Substitutions in an antibody Fv against a bacterial response regulator

A lysine near the start of a helix stood out at this site, its positive charge ringed by aspartates of the starting antibody. It belongs to a Terrabacteria group response regulator with a CheY-like receiver domain and a winged-helix DNA-binding domain; the sequence used may cover only one domain. Every structure and binding effect described here was predicted by computation, and none was measured.

Target: MDIPGRRARVNGVDVDLTKREFDLLAVLAEHKTAVLSRAQLLELVWGYDFAADTNVVDVFIGYLRRKLEAGGGPRLLHTVRGVGFVLRMQ

Starting Fv: VH: EVQLVQSGAEVKKPGESLRISCKGSGYRSKLPSLEWVRQMPGKGLEWMGDILITINVKTYSPSFQGHVTISADKSISTAYLQWSSLKASDTAMYYCARDSGLDPVDGAYWGQGTLVTVSS VL: DIVMTQTPLSLPVTPGEPASISCKSSQSLFDSVEGKTFLTWYLQKPGQSPQLLIYWASNRFSGVPDRFSGSGSGTDFTLKISRVEAEDVGVYYCQNTLKSPDTFGQGTKLEIK

This is the structural model for those sequences.
Amino acid sequence: MDIPGRRARVNGVDVDLTKREFDLLAVLAEHKTAVLSRAQLLELVWGYDFAADTNVVDVFIGYLRRKLEAGGGPRLLHTVRGVGFVLRMQ
Amino acid sequence: EVQLVQSGAEVKKPGESLRISCKGSGYRSKLPSLEWVRQMPGKGLEWMGDILITINVKTYSPSFQGHVTISADKSISTAYLQWSSLKASDTAMYYCARDSGLDPVDGAYWGQGTLVTVSS
Amino acid sequence: DIVMTQTPLSLPVTPGEPASISCKSSQSLFDSVEGKTFLTWYLQKPGQSPQLLIYWASNRFSGVPDRFSGSGSGTDFTLKISRVEAEDVGVYYCQNTLKSPDTFGQGTKLEIK
Repeated sequence: MDIPGRRARVNGVDVDLTKREFDLLAVLAEHKTAVLSRAQLLELVWGYDFAADTNVVDVFIGYLRRKLEAGGGPRLLHTVRGVGFVLRMQ
Repeated sequence: EVQLVQSGAEVKKPGESLRISCKGSGYRSKLPSLEWVRQMPGKGLEWMGDILITINVKTYSPSFQGHVTISADKSISTAYLQWSSLKASDTAMYYCARDSGLDPVDGAYWGQGTLVTVSS
Repeated sequence: DIVMTQTPLSLPVTPGEPASISCKSSQSLFDSVEGKTFLTWYLQKPGQSPQLLIYWASNRFSGVPDRFSGSGSGTDFTLKISRVEAEDVGVYYCQNTLKSPDTFGQGTKLEIK
């Protein structure tokens, strides 16, 4: 997967991301192997500075995962139960 | 409450440089991304570009690529729009905003605008 | 780039009468994974910053009166005002929010005649 800051490719194919999906992916990629919590992602991508009772992060993780794995690509976006999410490149 | 507060109006001459700012404030003052919109006098809105501040990723409209620079200082939740050499055609109102497609719960937030006047 | 085309560009309306504004995009604004159409409507009242009216083509933003409604999908979109009031005067913009550049339509100036 190639995330050069402005577009995402998986197996040499562009992945057609909405603006929010791209921002979520970019934040995860910038933090490399760090596991980001739902609260951290809400702050970094949605700009929330409070605990929101919302599943919006999980919903968008699902959207992003579906698009990244389209065409049979590897699982790059991992859930760490009870902690958060991480992007493991390769 | 979330507010975007822009720097004040500017009067400049062609060839001068300029940097204007947009700062997030209030309870939801974190500014993960921000976009700039130009409105020339009596004209419509033009999307100029945006920045994902947390990782310094920028996208420009082709009409503005190479003409302006978008930047940010995430430590103070502030984004910038700057010109190295202003032209008279840069006379316009400049807005910063958060995109309504990014967070429908919070809606779109716009700054008050910064009027830039460039005349000889 | 996605081109956004609004019609009409000028819309004089008698108070109490309906108004309708068309917006067409050069490409579909529908994302099948999210199931959303990334078309946004703004109103810019005289001397003010733009304010959000409609997101995802048909969702009314909080506090926007129910006389405003959005419809359409794909490439053809409509903003309707069931009964125009004096406070509705201003310029209405549609915007593509699916792909950068997040292009705006040319604007429709609504005036009371």

HC and LC mark the antibody's heavy and light chains, each numbered sequentially; residues without either mark belong to the target. Each trial was built on and compared with the reference, the best design up to that point.

Trial 1. LC V33T and LC E34Q, both in CDR-L1, came out ahead in the prediction. LC Glu34 had hydrogen-bonded to target Thr18 and lain against Phe60 and Tyr63, but its charge sat close to that of Glu21. Glutamine kept those interactions and added a hydrogen bond to Glu21, while LC Thr33 rested on Tyr63 and Lys67 as valine had. Relief of repulsion was the likely benefit, though neither substitution was tested alone here. Both entered the reference.

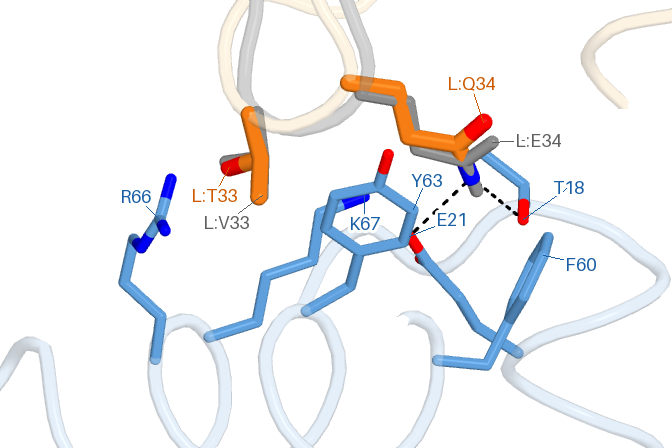
LC E34Q and LC V33T near target Thr18, Glu21, Tyr63 and Lys67, with old side chains gray, new ones orange and target residues blue. The close-ups each come from a single predicted structure, whose polar contacts are dashed; a bond that most other predictions lack is treated as absent in the text.

Trial 2. LC D31W ranked far worse and yielded no reliable pose. The CDR-L1 aspartate had touched Thr18 and formed a salt bridge with Lys67, despite lying near Glu21. Tryptophan probably suffered from both its lack of charge and its bulk in this polar spot.

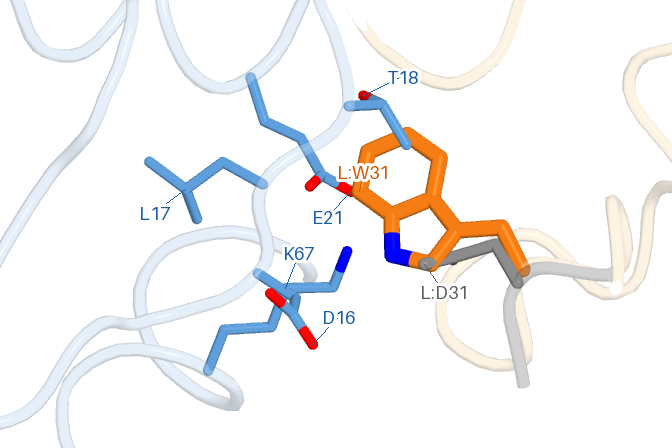
LC D31W laid onto the reference pose, near target Thr18, Glu21 and Lys67.

Trial 3. LC F38D was predicted to weaken binding greatly, and the Fv could not be placed with confidence. The phenylalanine ring in CDR-L1 had lain against Thr18. A short, charged aspartate presumably could not replace that nonpolar surface.

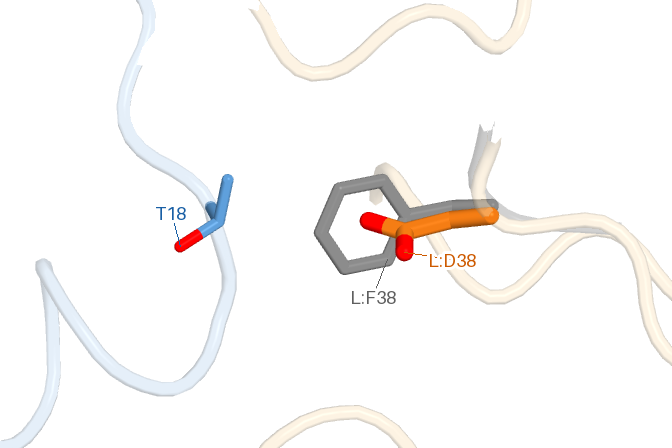
LC F38D overlaid on the reference pose, beside target Thr18.

Trial 4. With HC P32L and LC Q34Y, the design fell far behind in the prediction and had no dependable pose. HC Pro32 in CDR-H1 had rested on Trp46 and Gly47, and LC Gln34 had hydrogen-bonded to Thr18 and Glu21. Either substitution could have caused the drop.

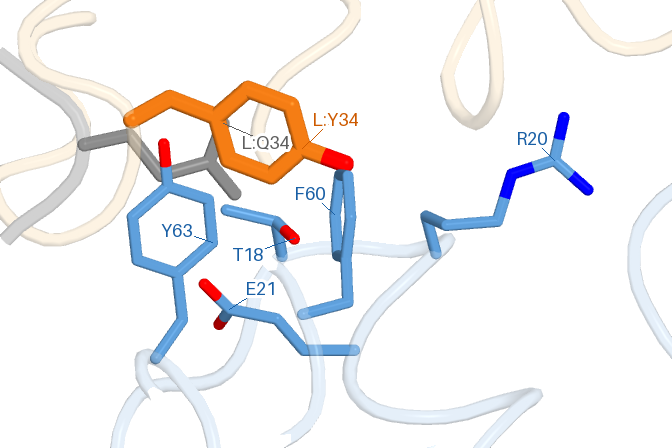
LC Q34Y superimposed on the reference pose, near target Thr18, Glu21, Phe60 and Tyr63.

Trial 5. LC T33N left the ranking about level. Asparagine kept threonine's contacts with Tyr63 and Lys67 and added hydrogen bonds to Arg66 and the Tyr63 backbone. These may only have repaid the cost of drawing polar groups out of water. Threonine stayed.

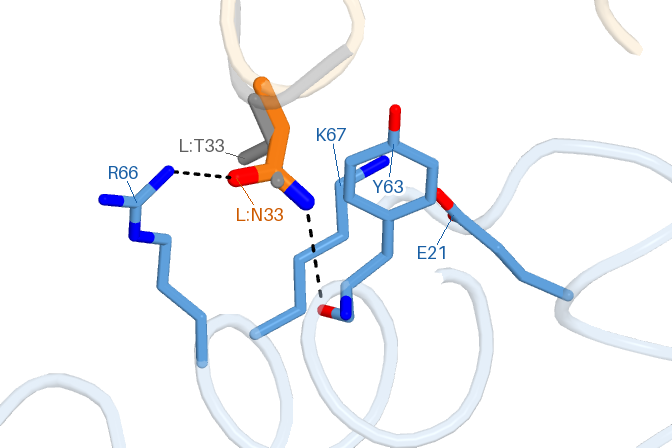
LC T33N beside target Tyr63, Arg66 and Lys67.

Trial 6. Pairing HC L102A with LC T33D made no appreciable difference to predicted binding. In CDR-H3, alanine lost leucine's contact with Lys19 but still touched Arg20 and kept the backbone hydrogen bond to it, which needs no long side chain. LC Asp33 gave up Tyr63, stayed against Lys67 and formed a salt bridge with Arg66. Both changes may have been mild, or they may have cancelled; neither was kept.

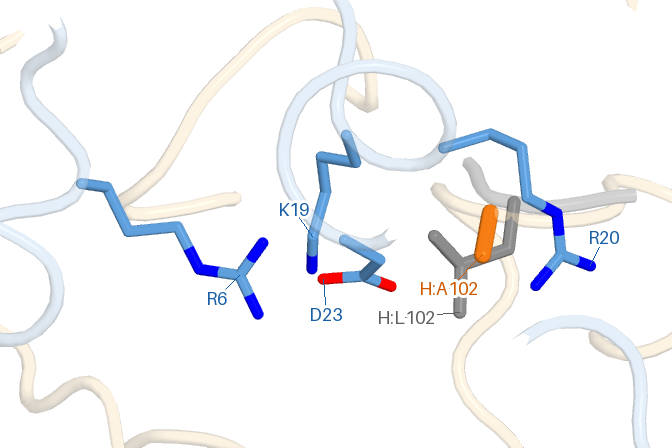
HC L102A near target Lys19, Arg20 and Asp23.

Trial 7. HC T59Q with LC Q34W ranked about even with the reference. In CDR-H2, HC Gln59 hydrogen-bonded to the Arg6 backbone and reached Phe22, where threonine had engaged only Arg6. LC Trp34 lay against Thr18, Phe60 and Tyr63 and still hydrogen-bonded to Glu21, though not to Thr18. The pose shifted: HC Asp50 lost its salt bridges to Arg6 and Lys19, and HC Asp99 switched from Lys19 to Arg20. Gains and losses apparently balanced, and the reference stood.

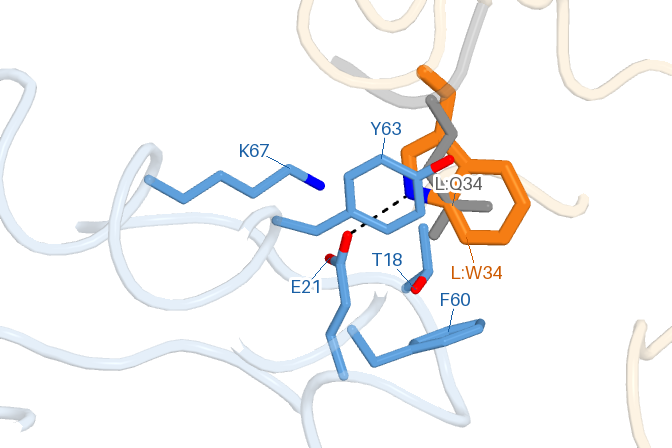
LC Q34W among target Thr18, Glu21, Phe60 and Tyr63.

Trial 8. On its own, LC Q34Y ranked far worse, with no trustworthy pose. It was therefore enough to account for trial 4, leaving the effect of HC P32L unknown. Size alone was a poor explanation, since the larger tryptophan had been accommodated alongside HC T59Q. Tyrosine's hydroxyl may have been badly placed to replace glutamine's hydrogen bond to Glu21, which tryptophan had preserved.

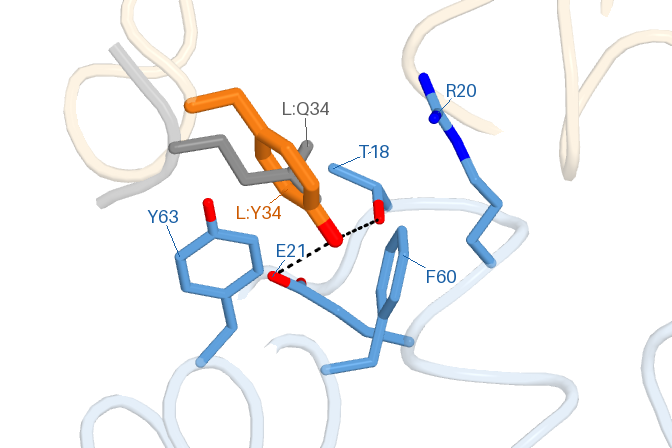
LC Q34Y near target Thr18, Glu21, Phe60 and Tyr63.

Trial 9. The combination of LC D31E and LC Q34V came out far behind in the prediction, and its placement was uncertain. Glutamate retained the charge that had paired with Lys67, on a longer side chain. Valine could not make glutamine's side-chain hydrogen bonds to Thr18 and Glu21, so it was the likelier cause, although the two were not separated.

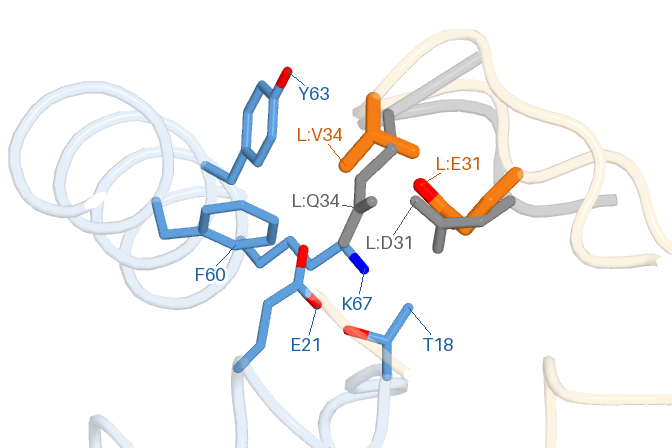
LC Q34V and LC D31E near target Thr18, Glu21 and Lys67.

Trial 10. HC L52P was predicted to weaken binding. Proline sat against Asp23 as the CDR-H2 leucine had, but HC Pro32 lost its contact with Gly47. The proline ring may have constrained the backbone unfavorably; the contacts alone did not establish a cause.

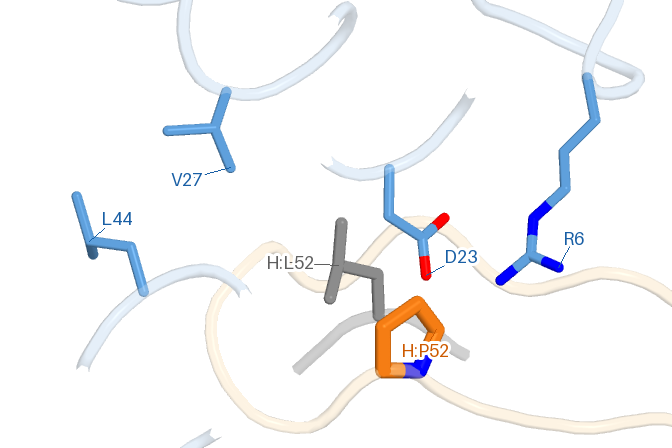
HC L52P near target Asp23, Val27 and Leu44.

Trial 11. HC S29H together with LC Q34Y ranked far worse and produced no credible pose. HC Ser29 in CDR-H1 had only grazed Gly47, Tyr48 and Asp49. Because LC Q34Y had caused such a drop by itself, the trial revealed little about histidine.

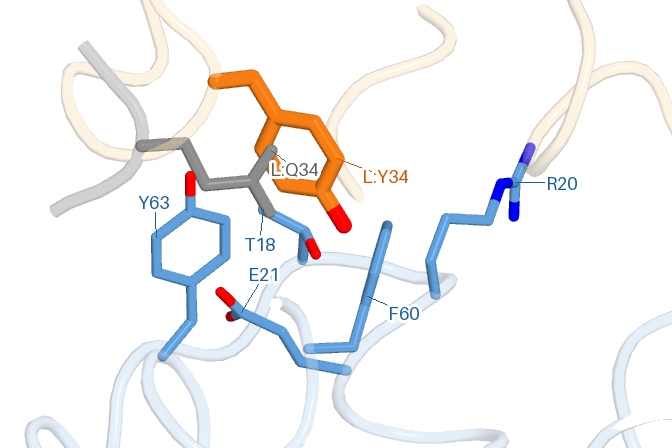
LC Q34Y beside target Thr18, Arg20, Glu21 and Tyr63.

Trial 12. HC S29L and HC L52R together were predicted to strengthen binding. HC Leu29 settled against Tyr48, which serine had scarcely reached. HC Arg52 turned leucine's simple contact with Asp23 into a salt bridge and also lay along Lys19, despite their like charges. The pose shifted, and HC Pro32 left Gly47 while HC Asp50 and HC Thr59 left Arg6. The added nonpolar contact and charge pairing plausibly outweighed these losses, but their shares were unknown. Both substitutions were carried forward.

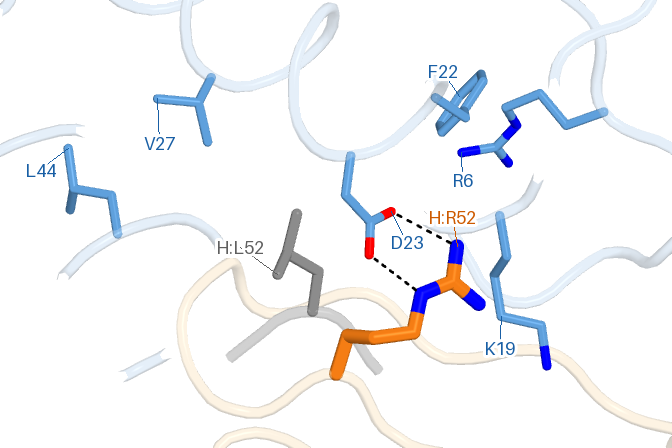
HC L52R near target Lys19, Phe22 and Asp23.

Trial 13. LC T33V, which restored the starting residue, ranked better and became part of the reference. Valine touched Tyr63, Arg66 and Lys67 just as threonine had, and its methyl group may have suited the ring and the long side-chain stems better than a hydroxyl. Elsewhere, HC Val57 reached Phe22, HC Gly101 gained a backbone hydrogen bond to Arg20, and HC Asp106 paired with Lys19. The result also suggested that glutamine had supplied the gain in trial 1.

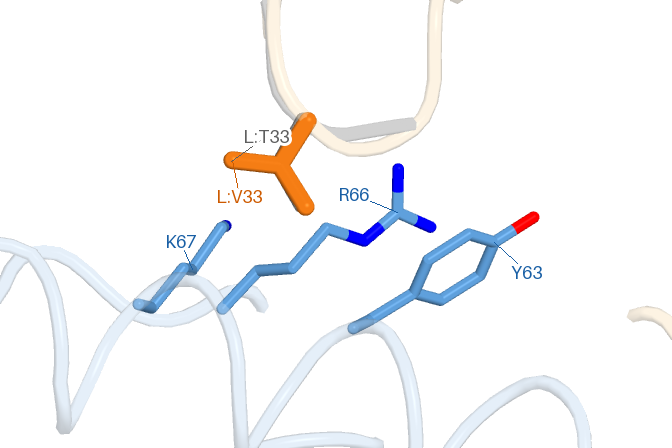
LC T33V against target Tyr63, Arg66 and Lys67.

Trial 14. Predicted binding was essentially unchanged by HC L29Y with LC D31E. Tyrosine kept leucine's contact with Tyr48 and exchanged Asp49 for Gly47. LC Glu31 preserved the Lys67 salt bridge and touched Thr18, while remaining near Glu21. Its tolerance here pointed further toward LC Q34V as the problem in trial 9. Neither substitution was adopted.

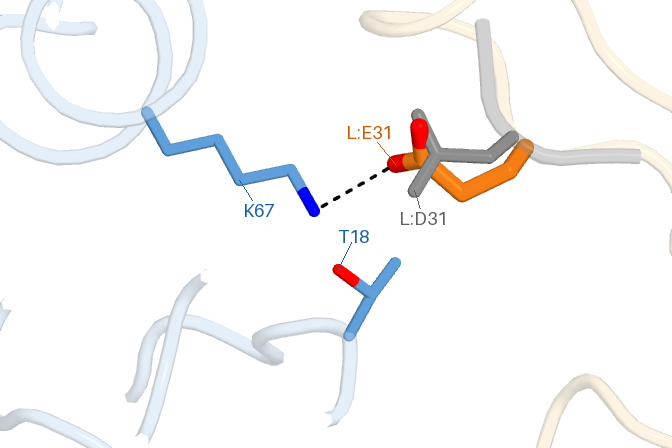
LC D31E beside target Thr18 and Lys67.

Trial 15. HC L29N with HC D50W came out far behind in the prediction. Asparagine only brushed the loop where leucine had rested on Tyr48 and Asp49. In CDR-H2, tryptophan replaced the aspartate's salt bridge to Lys19 with a contact to Asp23, and HC Ile55 and HC Val57 both left Phe22. HC Asp99 picked up Lys19, evidently without making up the difference. Either substitution, or both, could have been responsible.

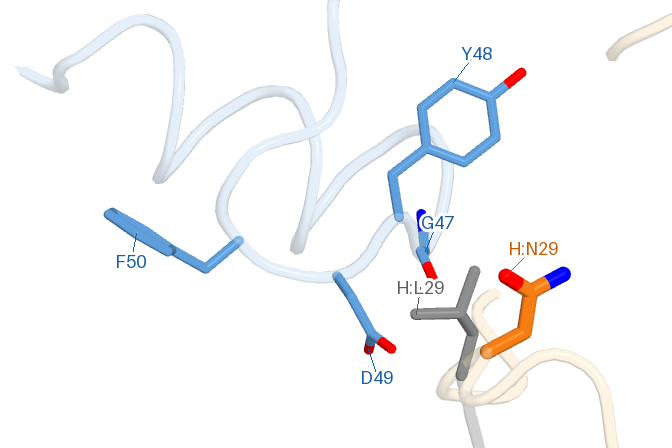
HC L29N near target Gly47, Tyr48 and Asp49.

Trial 16. HC T59L ranked no better and no worse. Threonine had no consistent contact in this reference, whereas leucine reached Arg6. HC Asp50 regained its salt bridge to Arg6, but HC Arg52 came close to that same positive charge and HC Val57 lost Phe22. The exchange appeared even, and threonine was retained.

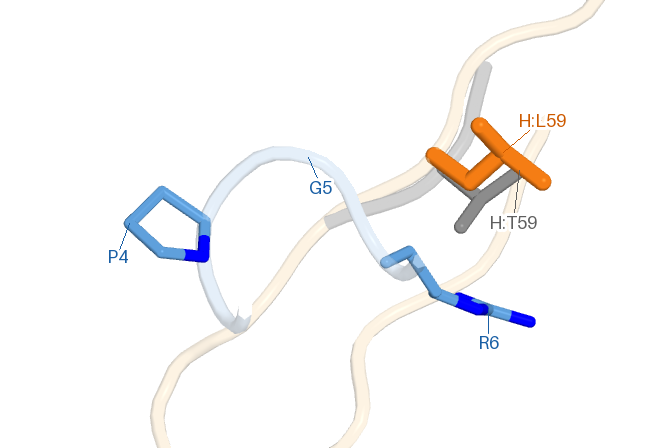
HC T59L near target Pro4, Gly5 and Arg6.

Trial 17. HC T59P ranked worse. Proline also reached Arg6, but the pose shifted, HC Asp99 moved from Arg20 to Lys19, and HC Val57 left Phe22. Since leucine had lost that same Phe22 contact without penalty, proline's restricted backbone and missing amide hydrogen were more plausible causes.

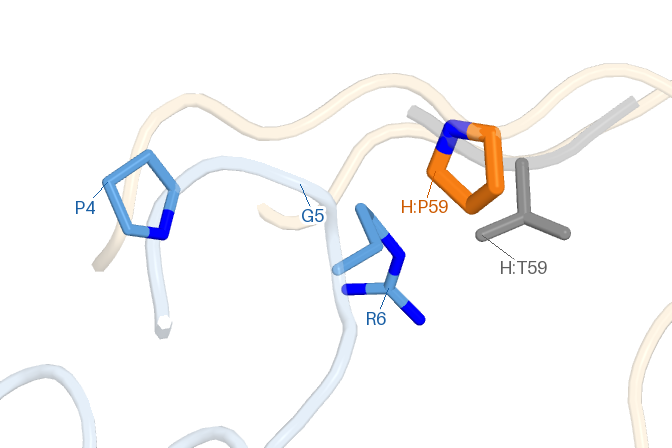
HC T59P beside target Pro4, Gly5 and Arg6.

Trial 18. HC K30H, in CDR-H1, held level in the prediction. Histidine rested on Gly47, which lysine had hardly touched; HC Arg28 also reached Tyr48, and HC Leu29 made a backbone hydrogen bond with Gly47. The added contacts did not explain the flat outcome, and lysine stayed.

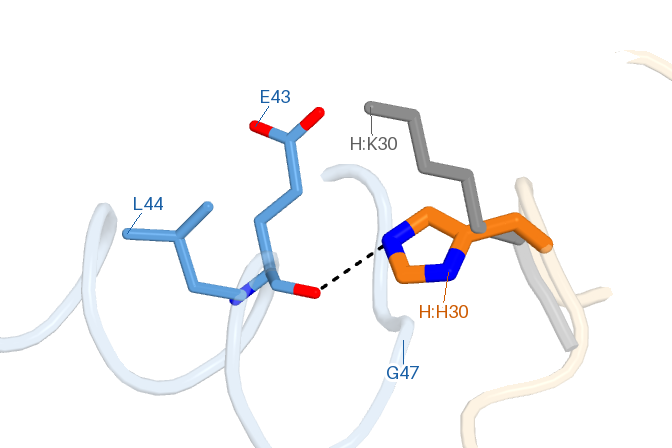
HC K30H near target Glu43, Leu44 and Gly47.

The best design overall was the reference set in trial 13. It differed from the start by HC S29L, HC L52R and LC E34Q, ranked far better, and had a confidently predicted interface.

Final Fv: VH: EVQLVQSGAEVKKPGESLRISCKGSGYRLKLPSLEWVRQMPGKGLEWMGDIRITINVKTYSPSFQGHVTISADKSISTAYLQWSSLKASDTAMYYCARDSGLDPVDGAYWGQGTLVTVSS VL: DIVMTQTPLSLPVTPGEPASISCKSSQSLFDSVQGKTFLTWYLQKPGQSPQLLIYWASNRFSGVPDRFSGSGSGTDFTLKISRVEAEDVGVYYCQNTLKSPDTFGQGTKLEIK

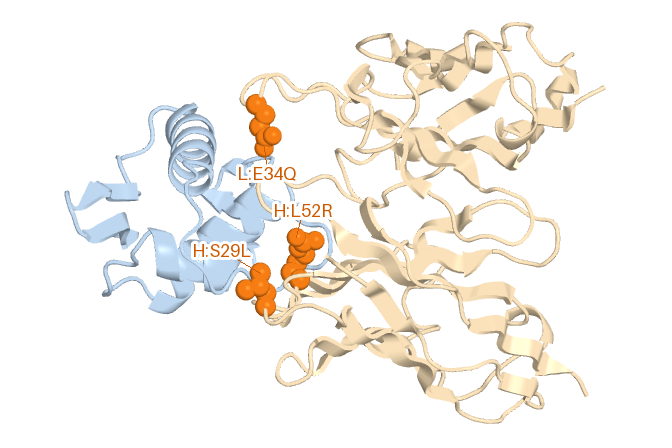
The final complex, with the target pale blue, the Fv pale orange and side chains that differ from the start as orange spheres.

Against this target, the predictions favored complementary charges along the helix carrying Lys19. HC Asp50, HC Asp106 and LC Asp102 met Lys19, HC Asp99 met Arg20, and HC Arg52 met Asp23. Nonpolar side chains flanked these pairs, with HC Ile55 and HC Val57 on Phe22 and HC Leu29 on Tyr48, where tyrosine also appeared acceptable.

On the light chain, the predictions favored an acidic residue at LC 31 for Lys67, a small nonpolar valine at LC 33, and phenylalanine at LC 38 against Thr18. LC 34 was best served by glutamine, a neutral hydrogen-bond donor for Glu21.

They disfavored tryptophan at LC 31, tyrosine at LC 34, aspartate at LC 38, and proline at HC 52 or HC 59. Valine at LC 34, asparagine at HC 29 and tryptophan at HC 50 were suspect, though seen only in paired substitutions. Extra polar contacts from LC 33, and extra contacts from HC 30 or HC 59, brought no predicted gain.